# Working on a minibinder for a bacterial metal-binding protein

Let us begin with an arginine. It sits in a helix of our target, a metal-binding protein from Pseudomonadota, and it offers a partner both a hydrocarbon stem to lean against and a positively charged tip that donates hydrogen bonds. Our binder is a helical miniprotein of 68 residues.

The target sequence, which may be one domain of the full protein: MRRPLLALALGLGLAGVAAAESATLTVHKDPNCGCCGAWVEHMTAAGFRVEVRNTHDLVSVKQAHGVPRGLASCHTAVIEGHVIEGHVPAEDVRRFLAEARSGEGLAVPGMPVGSPGMEVPGHGTDDYQVVRFRAGESGGEVYSRHP

The starting binder: MTKQEIVNKFYQVAAMRSYGSIEPVKEVLKLASEEYGVSEDDVEEIYRLWWHDKDLEAALNRLERALA

Modelled complex:
Amino acid sequence: MRRPLLALALGLGLAGVAAAESATLTVHKDPNCGCCGAWVEHMTAAGFRVEVRNTHDLVSVKQAHGVPRGLASCHTAVIEGHVIEGHVPAEDVRRFLAEARSGEGLAVPGMPVGSPGMEVPGHGTDDYQVVRFRAGESGGEVYSRHP
Amino acid sequence: MTKQEIVNKFYQVAAMRSYGSIEPVKEVLKLASEEYGVSEDDVEEIYRLWWHDKDLEAALNRLERALA
């Protein structure tokens, strides 16, 4: 029987996944944004290491990170140099980070009811899209559809 | 507020696109009208583009043109 190289191979396979857990999701939000805070809780519960940076100047943050104006939301987050704009589900973020290329980001424009951090009892769920974009370009393409 | 500060404030509150953002957006558009003479027709069109058409970029572009 070969030596236990299988355990080392499994360890190497997990190293790529663990990179997302070691990286910090920096969330820029207005200090009084409740739904932004609820999204932070969603991401924390999903296993992301989250740091919050409260600001009253989100416009400058969005401009610095090349967020397309048509895709803007109430908060802007960054992880591994990738912009995560708005109420993006953690499952989409995790899948995206495994395949993302430099300069790409995800957005959920606005604040759709039922997106993570925007759950409103008795109000159902809007149809919404997660959009993949390239920083500095207008628009983007559908990455996933919700519900 | 300067023209650019009005644009930036509009962008900030309009990006939320929720029922709670309606009054803040109306307040910014009122300020644009009162301070810089943005017409009632432009205010109405900017609001329609933003809220009904869900087109934040078009609404921002229209506001910028109205303030120019």
């Amino acid at each position: 029987m070969r030596r236990p190289l299988l355990a080392l191979a499994l360890g190497l396979g997990l190293a790529g996944v663990a990179a997302a857990e070691s990286a910090t999701l920096t969330v820029h939000k207005d200090p009084n944004c409740g739904c932004c805070g609820a999204w932070v809780e969603h991401m924390t519960a999903a296993g992301f290491r989250v740091e919050v940076r409260n600001t009253h100047d989100l416009v400058s943050v969005k401009q610095a990170h090349g967020v397309p104006r048509g895709l803007a939301s109430c908060h802007t987050a960054v992880i591994e140099g990738h912009v995560i704009e708005g109420h993006v589900p953690a499952e989409d973020v995790r899948r995206f980070l495994a395949e993302a290329r430099s300069g790409e980001g995800l957005a959920v424009p606005g604040m759709p009811v039922g997106s993570p951090g925007m759950e409103v009892p008795g109000h159902g769920t809007d149809d919404y899209q997660v959009v993949r974009f390239r920083a500095g370009e207008s628009g983007g393409e559908v990455y996933s559809r919700h519900p | 507020m300067t023209k650019q500060e009005i644009v930036n404030k509009f962008y900030q509150v309009a990006a939320m696109r929720s029922y709670g953002s309606i009054e803040p957006v109306k307040e910014v558009l009122k300020l644009a009208s009162e301070e810089y003479g943005v017409s009632e027709d432009d205010v109405e069109e900017i609001y329609r583009l933003w809220w009904h058409d869900k087109d934040l970029e078009a609404a921002l572009n229209r506001l910028e043109r109205a303030l120019a």

That arginine is the target's Arg69, and the binder meets it with helix 4: Leu60 rests against it, Asn61 hydrogen-bonds to it, and Glu64 forms a salt bridge with it. On binder helix 1, Asn8 touches target Val59, while Tyr11 lies across target Val59, Lys62, Arg69 and Ala72. Further along, binder Ala15 sits against target Ala72 and Ser73. Binder Met16 contacts target Cys74 and Met111, and shares a backbone hydrogen bond with the latter.

Every structure and outcome here is a computed prediction, untested by experiment. We compare each trial with the parent sequence, meaning the best design up to that point.

## Trial 1: A15E

We start with A15E, and the result is a far poorer predicted binder. The helix 1 alanine fits against target Ala72 and Ser73, whereas the glutamate variant has no reliable placement on the target. A long, charged side chain probably cannot fit where a methyl group sits.

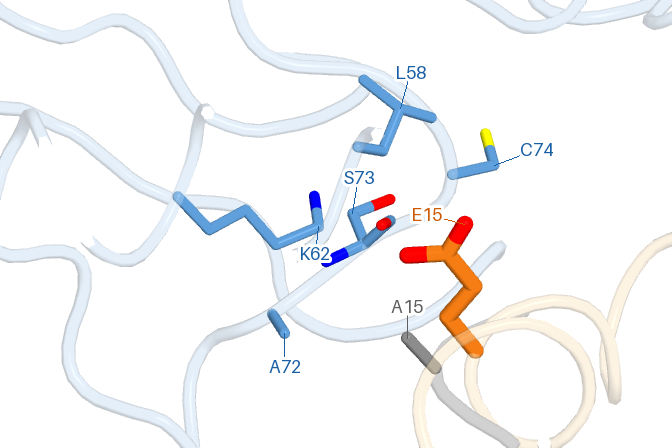
A15E laid onto the parent's pose, with the old side chain gray, the new one orange, and target Leu58, Lys62, Ala72, Ser73 and Cys74 blue. Only one of the repeated predictions is pictured each time, with dashes for its possible hydrogen bonds; only those that persist from model to model count as bonds in the text.

## Trial 2: Y11E

Y11E, one turn back along helix 1, ranks far worse. The tyrosine spans target Val59, Lys62, Arg69 and Ala72, and with glutamate there no convincing complex emerges. You might expect an acid to suit a lysine and an arginine, but this patch seems to need the broad packing surface of the ring.

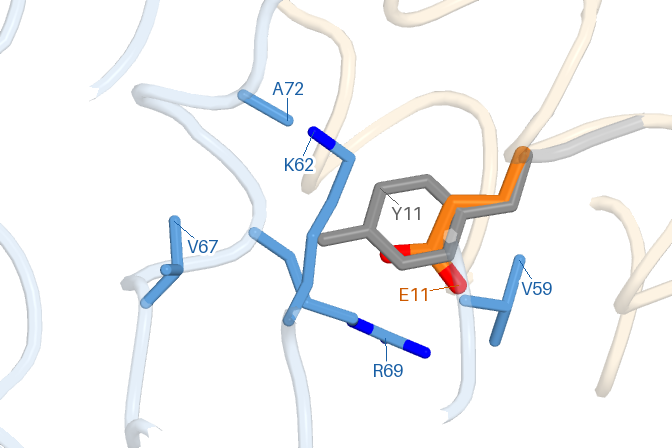
Y11E superimposed on the parent's pose, with target Val59, Lys62, Val67, Arg69 and Ala72.

## Trial 3: E57K

With E57K, in helix 4, the modelled interface deteriorates sharply. Binder Glu57 only grazes target Arg69, Gly70 and Ser138, yet the lysine variant cannot be placed with confidence. One reading is that a negative charge near the arginine helps even without close contact.

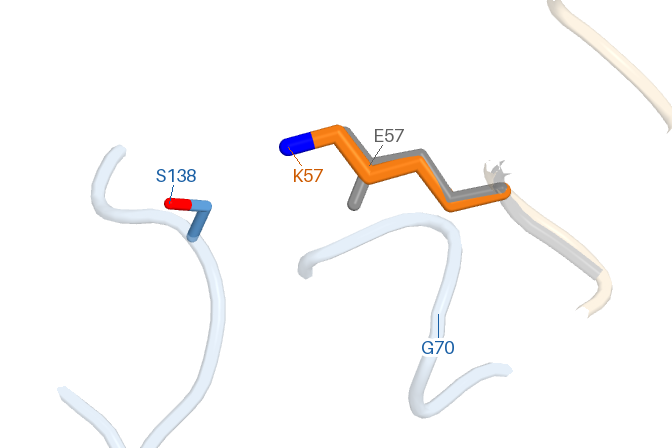
E57K laid onto the parent's pose, beside target Gly70 and Ser138.

## Trial 4: L60E

The replacement L60E makes a much poorer predicted binder. The helix 4 leucine leans on target Arg69, while the glutamate leaves the binder's position uncertain. Although an acid could in principle pair with the arginine, nonpolar contact appears to be worth more here.

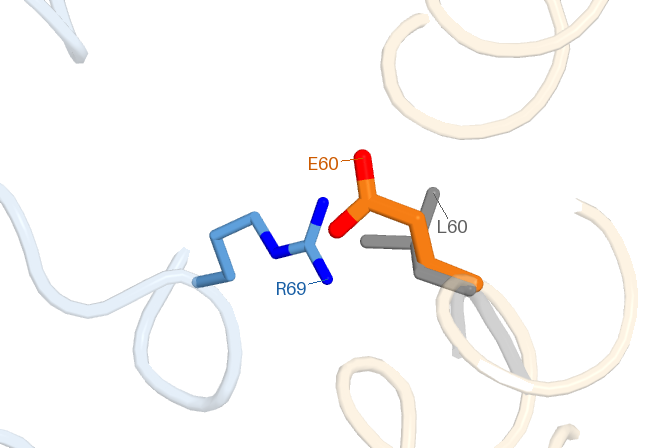
L60E overlaid on the parent's pose, next to target Arg69.

## Trial 5: Y36H

Y36H, in helix 2, leaves the ranking essentially unchanged. Neither tyrosine nor histidine makes lasting contact with the target, which may be why exchanging the rings matters so little. The starting design remains our parent sequence.

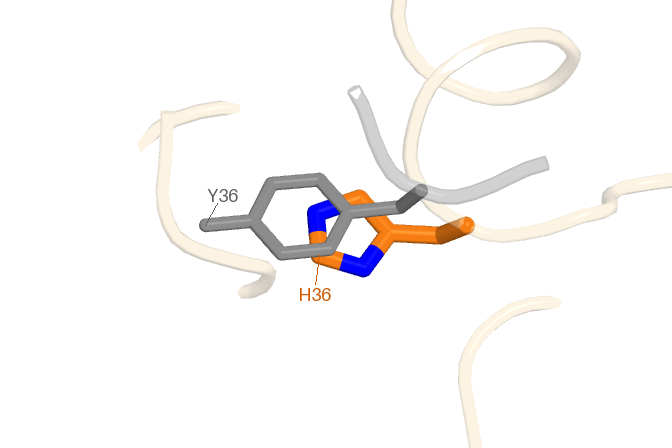
Y36H, with no target residue near enough to draw.

## Trial 6: N8E, Q12K and A15L

Now N8E, Q12K and A15L arrive together on helix 1, and the design ranks far worse. In the parent, Asn8 touches target Val59, Gln12 brushes target His56 and Val59, and Ala15 meets target Ala72 and Ser73. The variant has no dependable binding arrangement. Crowding at binder position 15 would agree with A15E, but we cannot separate the three replacements.

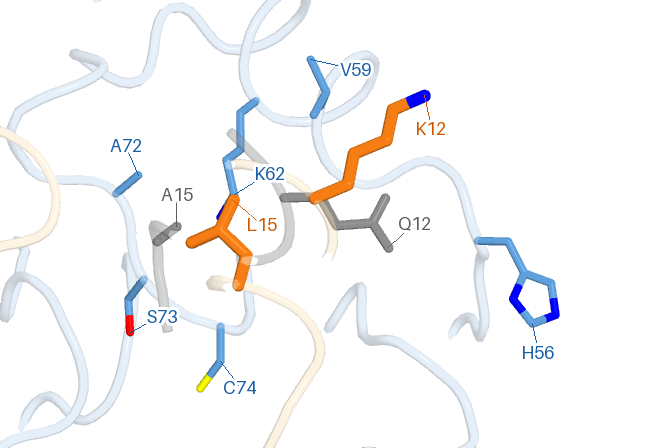
A15L and Q12K, with target His56, Val59, Lys62, Ala72, Ser73 and Cys74.

## Trial 7: S33N

S33N gives a better predicted binder and becomes the parent sequence. This helix 2 position has no persistent contact with the target as either serine or asparagine, so the contacts do not explain the gain. An effect on the binder's own fold is one possibility.

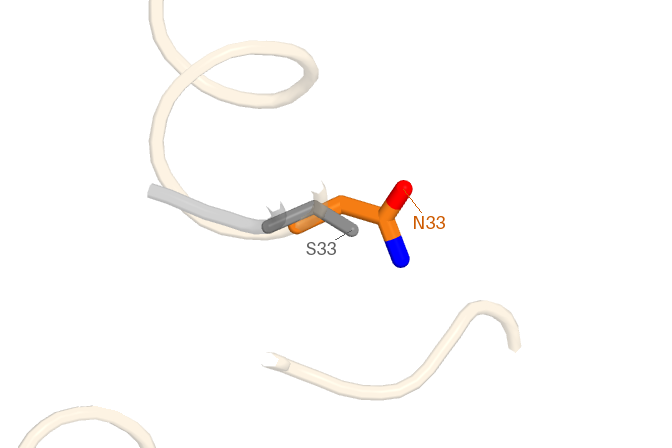
S33N, with no target residue within drawing distance.

## Trial 8: M16R

Built on that new parent, M16R ranks worse. The arginine in helix 1 keeps both the backbone hydrogen bond and the packing that methionine has with target Met111, so no lost contact accounts for the drop. Perhaps this sulfur-rich corner of the target prefers a neutral, hydrophobic neighbour. We keep the methionine.

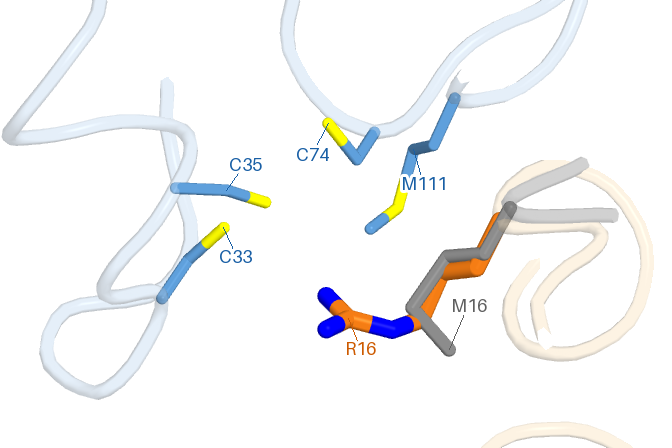
M16R, with target Cys33, Cys35, Cys74 and Met111.

## Trial 9: V13L

With V13L the modelled interface improves, and we carry the leucine forward alongside Asn33. Although this position lies on helix 1, neither side chain steadily engages the target. The larger leucine may fill space within the binder and support that helix, but this is conjecture.

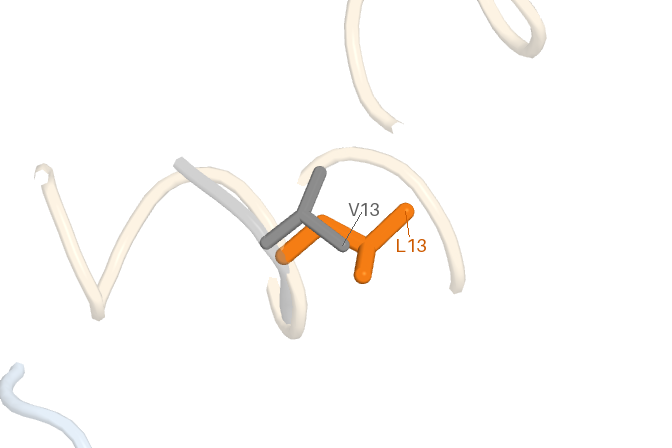
V13L, with no target residue close enough to appear.

## Trial 10: L60Y

Back on helix 4, L60Y is a far poorer predicted binder. Tyrosine lies against target Arg69 as leucine does, but the salt bridge from binder Glu64 to that arginine disappears. The bulky ring plausibly disturbs the geometry of the pair. Notice that a replacement can keep its own contact while a neighbour's is lost.

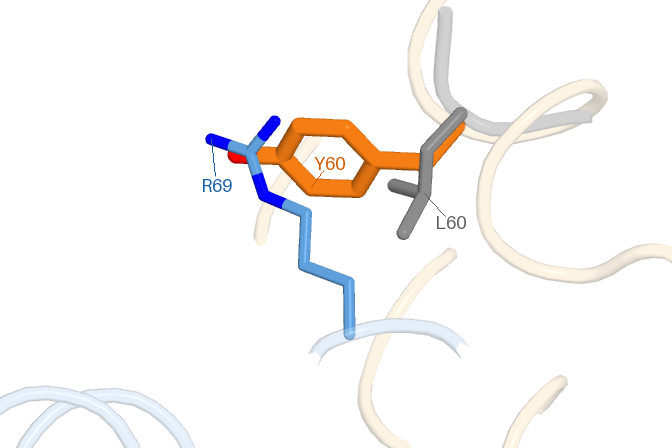
L60Y beside target Arg69.

## Trial 11: L60I

L60I ranks worse than the parent sequence. Isoleucine preserves the contact with target Arg69, and binder Glu57 now settles against that arginine too, so the contacts alone give no reason for the decline. Isoleucine branches closer to the backbone than leucine, which may suit the helix or the local fit less well.

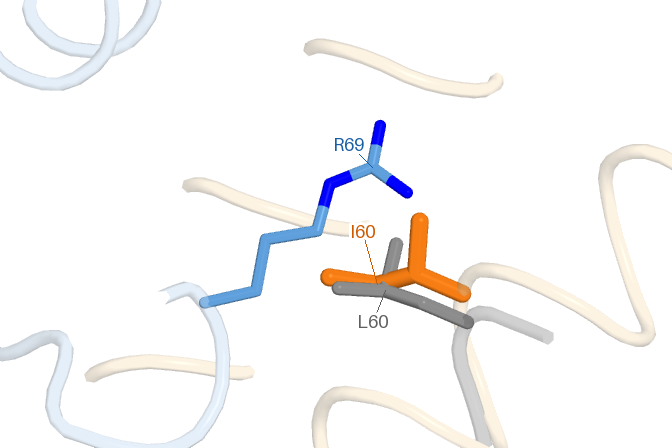
L60I beside target Arg69.

## Trial 12: R17Y, S21V and R48K

When R17Y, S21V and R48K are combined, the modelled interface deteriorates badly. Arg17, in a binder loop, skims target Pro109 and Gly110. Tyrosine presses more firmly on Gly110, while binder Met16 loses its packing against target Met111. Binder positions 21, in helix 2, and 48, in helix 3, have no regular target contact before or after. The loop replacement is the natural suspect, though this trial does not isolate it.

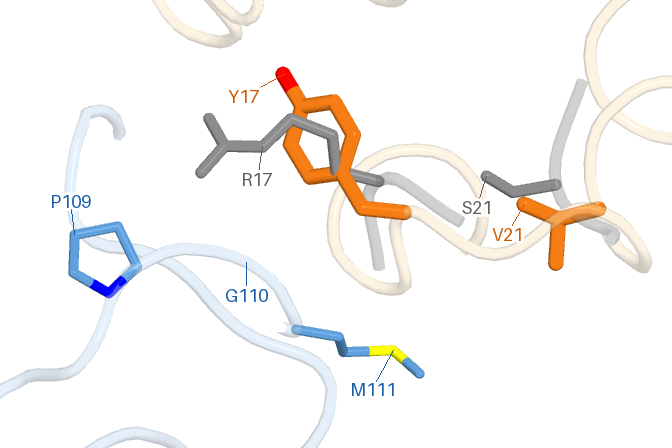
R17Y and S21V, with target Pro109, Gly110 and Met111.

## Trial 13: E57V

E57V ranks far worse. In the current parent, binder Glu57 makes only glancing contact with target Gly70 and Ser138, yet valine leaves no trustworthy model of the complex. Valine and lysine both remove the negative charge, so losing the acid is a simpler explanation for the two results than repulsion of the lysine alone.

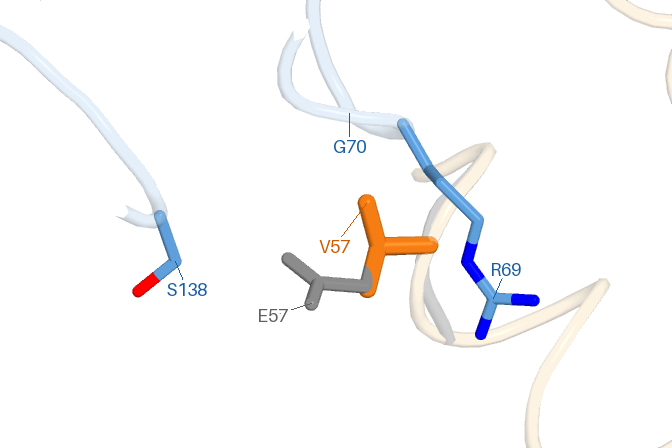
E57V laid onto the parent's pose, with target Arg69, Gly70 and Ser138.

## Trial 14: A15I

A15I produces a much poorer predicted binder. Where alanine meets target Ala72 and Ser73, isoleucine reaches Lys62, Ser73 and Cys74. Binder Glu57 gains contact with target Gly70, but helix 1 loses the packing of Asn8 against target Val59 and of Met16 against target Met111. The extra bulk seems to shift the helix, which fits the poor showing of every variant with a larger residue here.

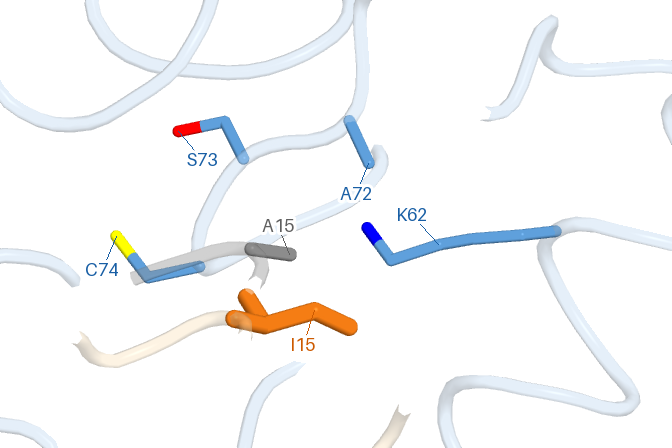
A15I, with target Lys62, Ala72, Ser73 and Cys74.

## Trial 15: I6V, S21V and P24S

Together, I6V, S21V and P24S rank better, and all three enter the parent sequence. Position 6 is in binder helix 1 and the others are in helix 2, and none holds a contact with the target in either design. Removing a proline could make helix 2 more regular, but no single replacement can take the credit. S21V also appears in trial 12, which suggests that it does not cause that decline by itself.

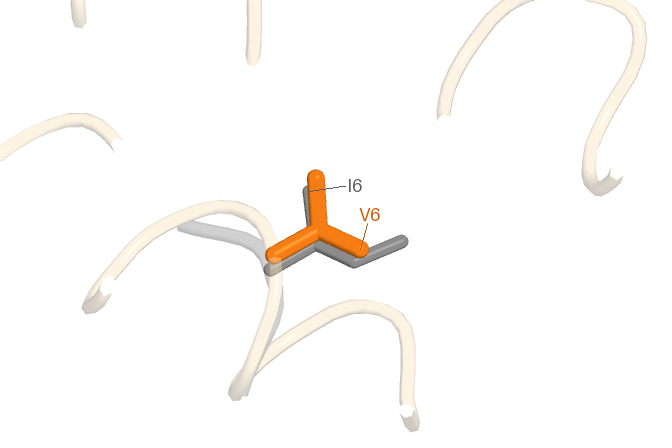
I6V, with no target residue near enough to show.

## Trial 16: L60I

On this updated parent, L60I is again a poorer predicted binder. As before, isoleucine takes over leucine's contact with target Arg69, and binder Glu57 also comes to rest against the arginine. The preference for leucine thus holds in two backgrounds, suggesting that shape matters as well as hydrophobicity.

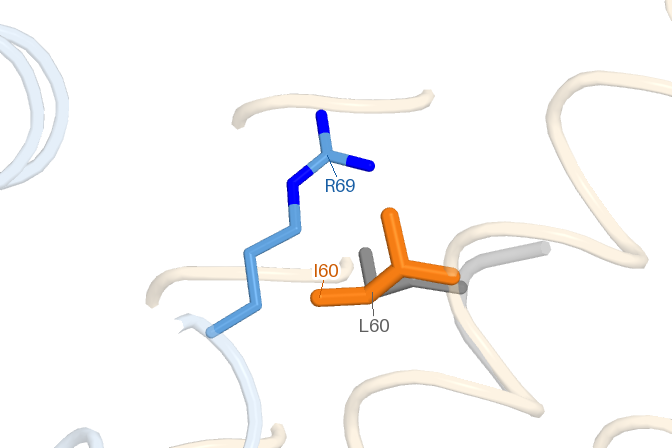
L60I in the updated binder, with target Arg69.

## Trial 17: R17F

R17F ranks far worse. The binder's loop arginine lightly touches target Pro109, Gly110 and Met111. Phenylalanine lies against Gly110, and the backbone hydrogen bond between binder Met16 and target Met111 is lost. This time the aromatic replacement stands alone, strengthening the inference that a ring here unsettles the adjacent methionine.

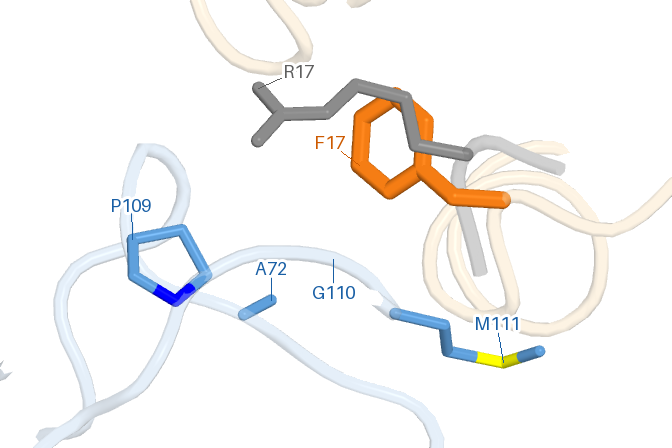
R17F, with target Ala72, Pro109, Gly110 and Met111.

## Trial 18: Q12E, M16E and E64K

With Q12E, M16E and E64K, the modelled interface deteriorates severely. In the parent, Gln12 skirts the target from His56 to Val59, Met16 contacts and hydrogen-bonds to target Met111, and Glu64 pairs with target Arg69. The variant has no credible docked position. Putting a charge in place of methionine could hurt, as could facing the arginine with a lysine, but we cannot apportion the loss.

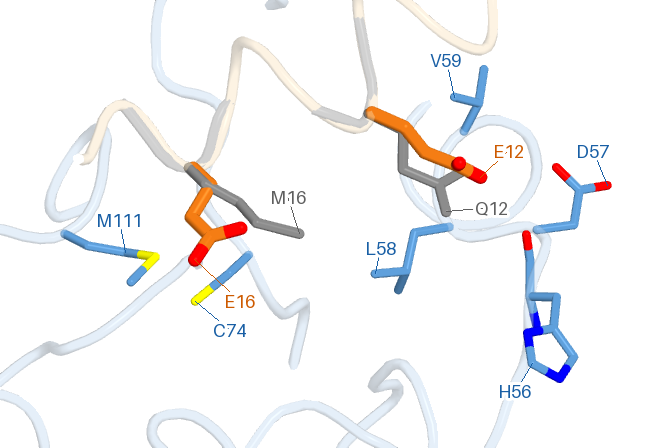
M16E and Q12E laid onto the parent's pose, with target His56, Asp57, Leu58, Val59, Cys74 and Met111.

## The design with I6V, V13L, S21V, P24S and S33N

The best design overall is the one from trial 15: MTKQEVVNKFYQLAAMRSYGVIESVKEVLKLANEEYGVSEDDVEEIYRLWWHDKDLEAALNRLERALA

It ranks far better than the start, and its interface is predicted with confidence. None of its five replacements makes steady contact with the target, and the same binder residues carry the interface as at the outset.

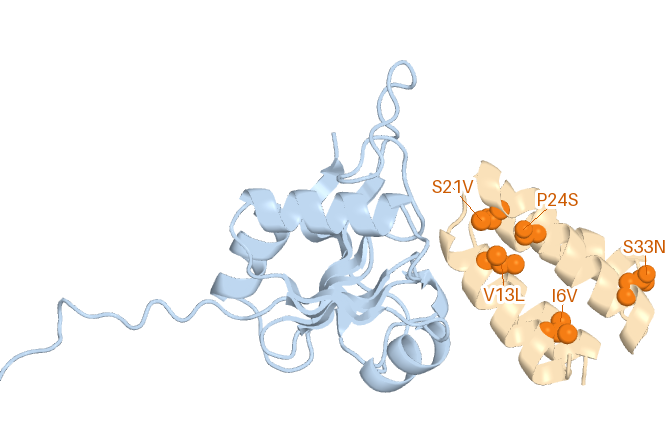
The whole final complex, with the target pale blue, the binder pale orange, and side chains that differ from the start as orange spheres.

So what does this target want from a binder? Around target Arg69, the predictions favor a leucine at binder position 60 for packing, supported by a hydrogen bond from Asn61 and a salt bridge from Glu64. They also favor keeping the binder's acidic Glu57, however light its contacts look.

On binder helix 1, the favored design has Asn8 against target Val59, the broad ring of Tyr11 across target Val59, Arg69 and Ala72, and the small Ala15 against target Ala72 and Ser73. The binder's neutral Met16 holds target Met111 through both packing and a backbone hydrogen bond. Binder Asn8, Asn61 and Glu64 are never replaced alone, so their case rests mainly on the modelled contacts.

The predictions disfavor bulk at binder position 15, the charges tried at 11, 15, 16 and 60, aromatic rings at 17 and 60, and even isoleucine in place of Leu60. They favor preserving this contact surface and seeking gains in the parts of helices 1 and 2 that lie away from the target.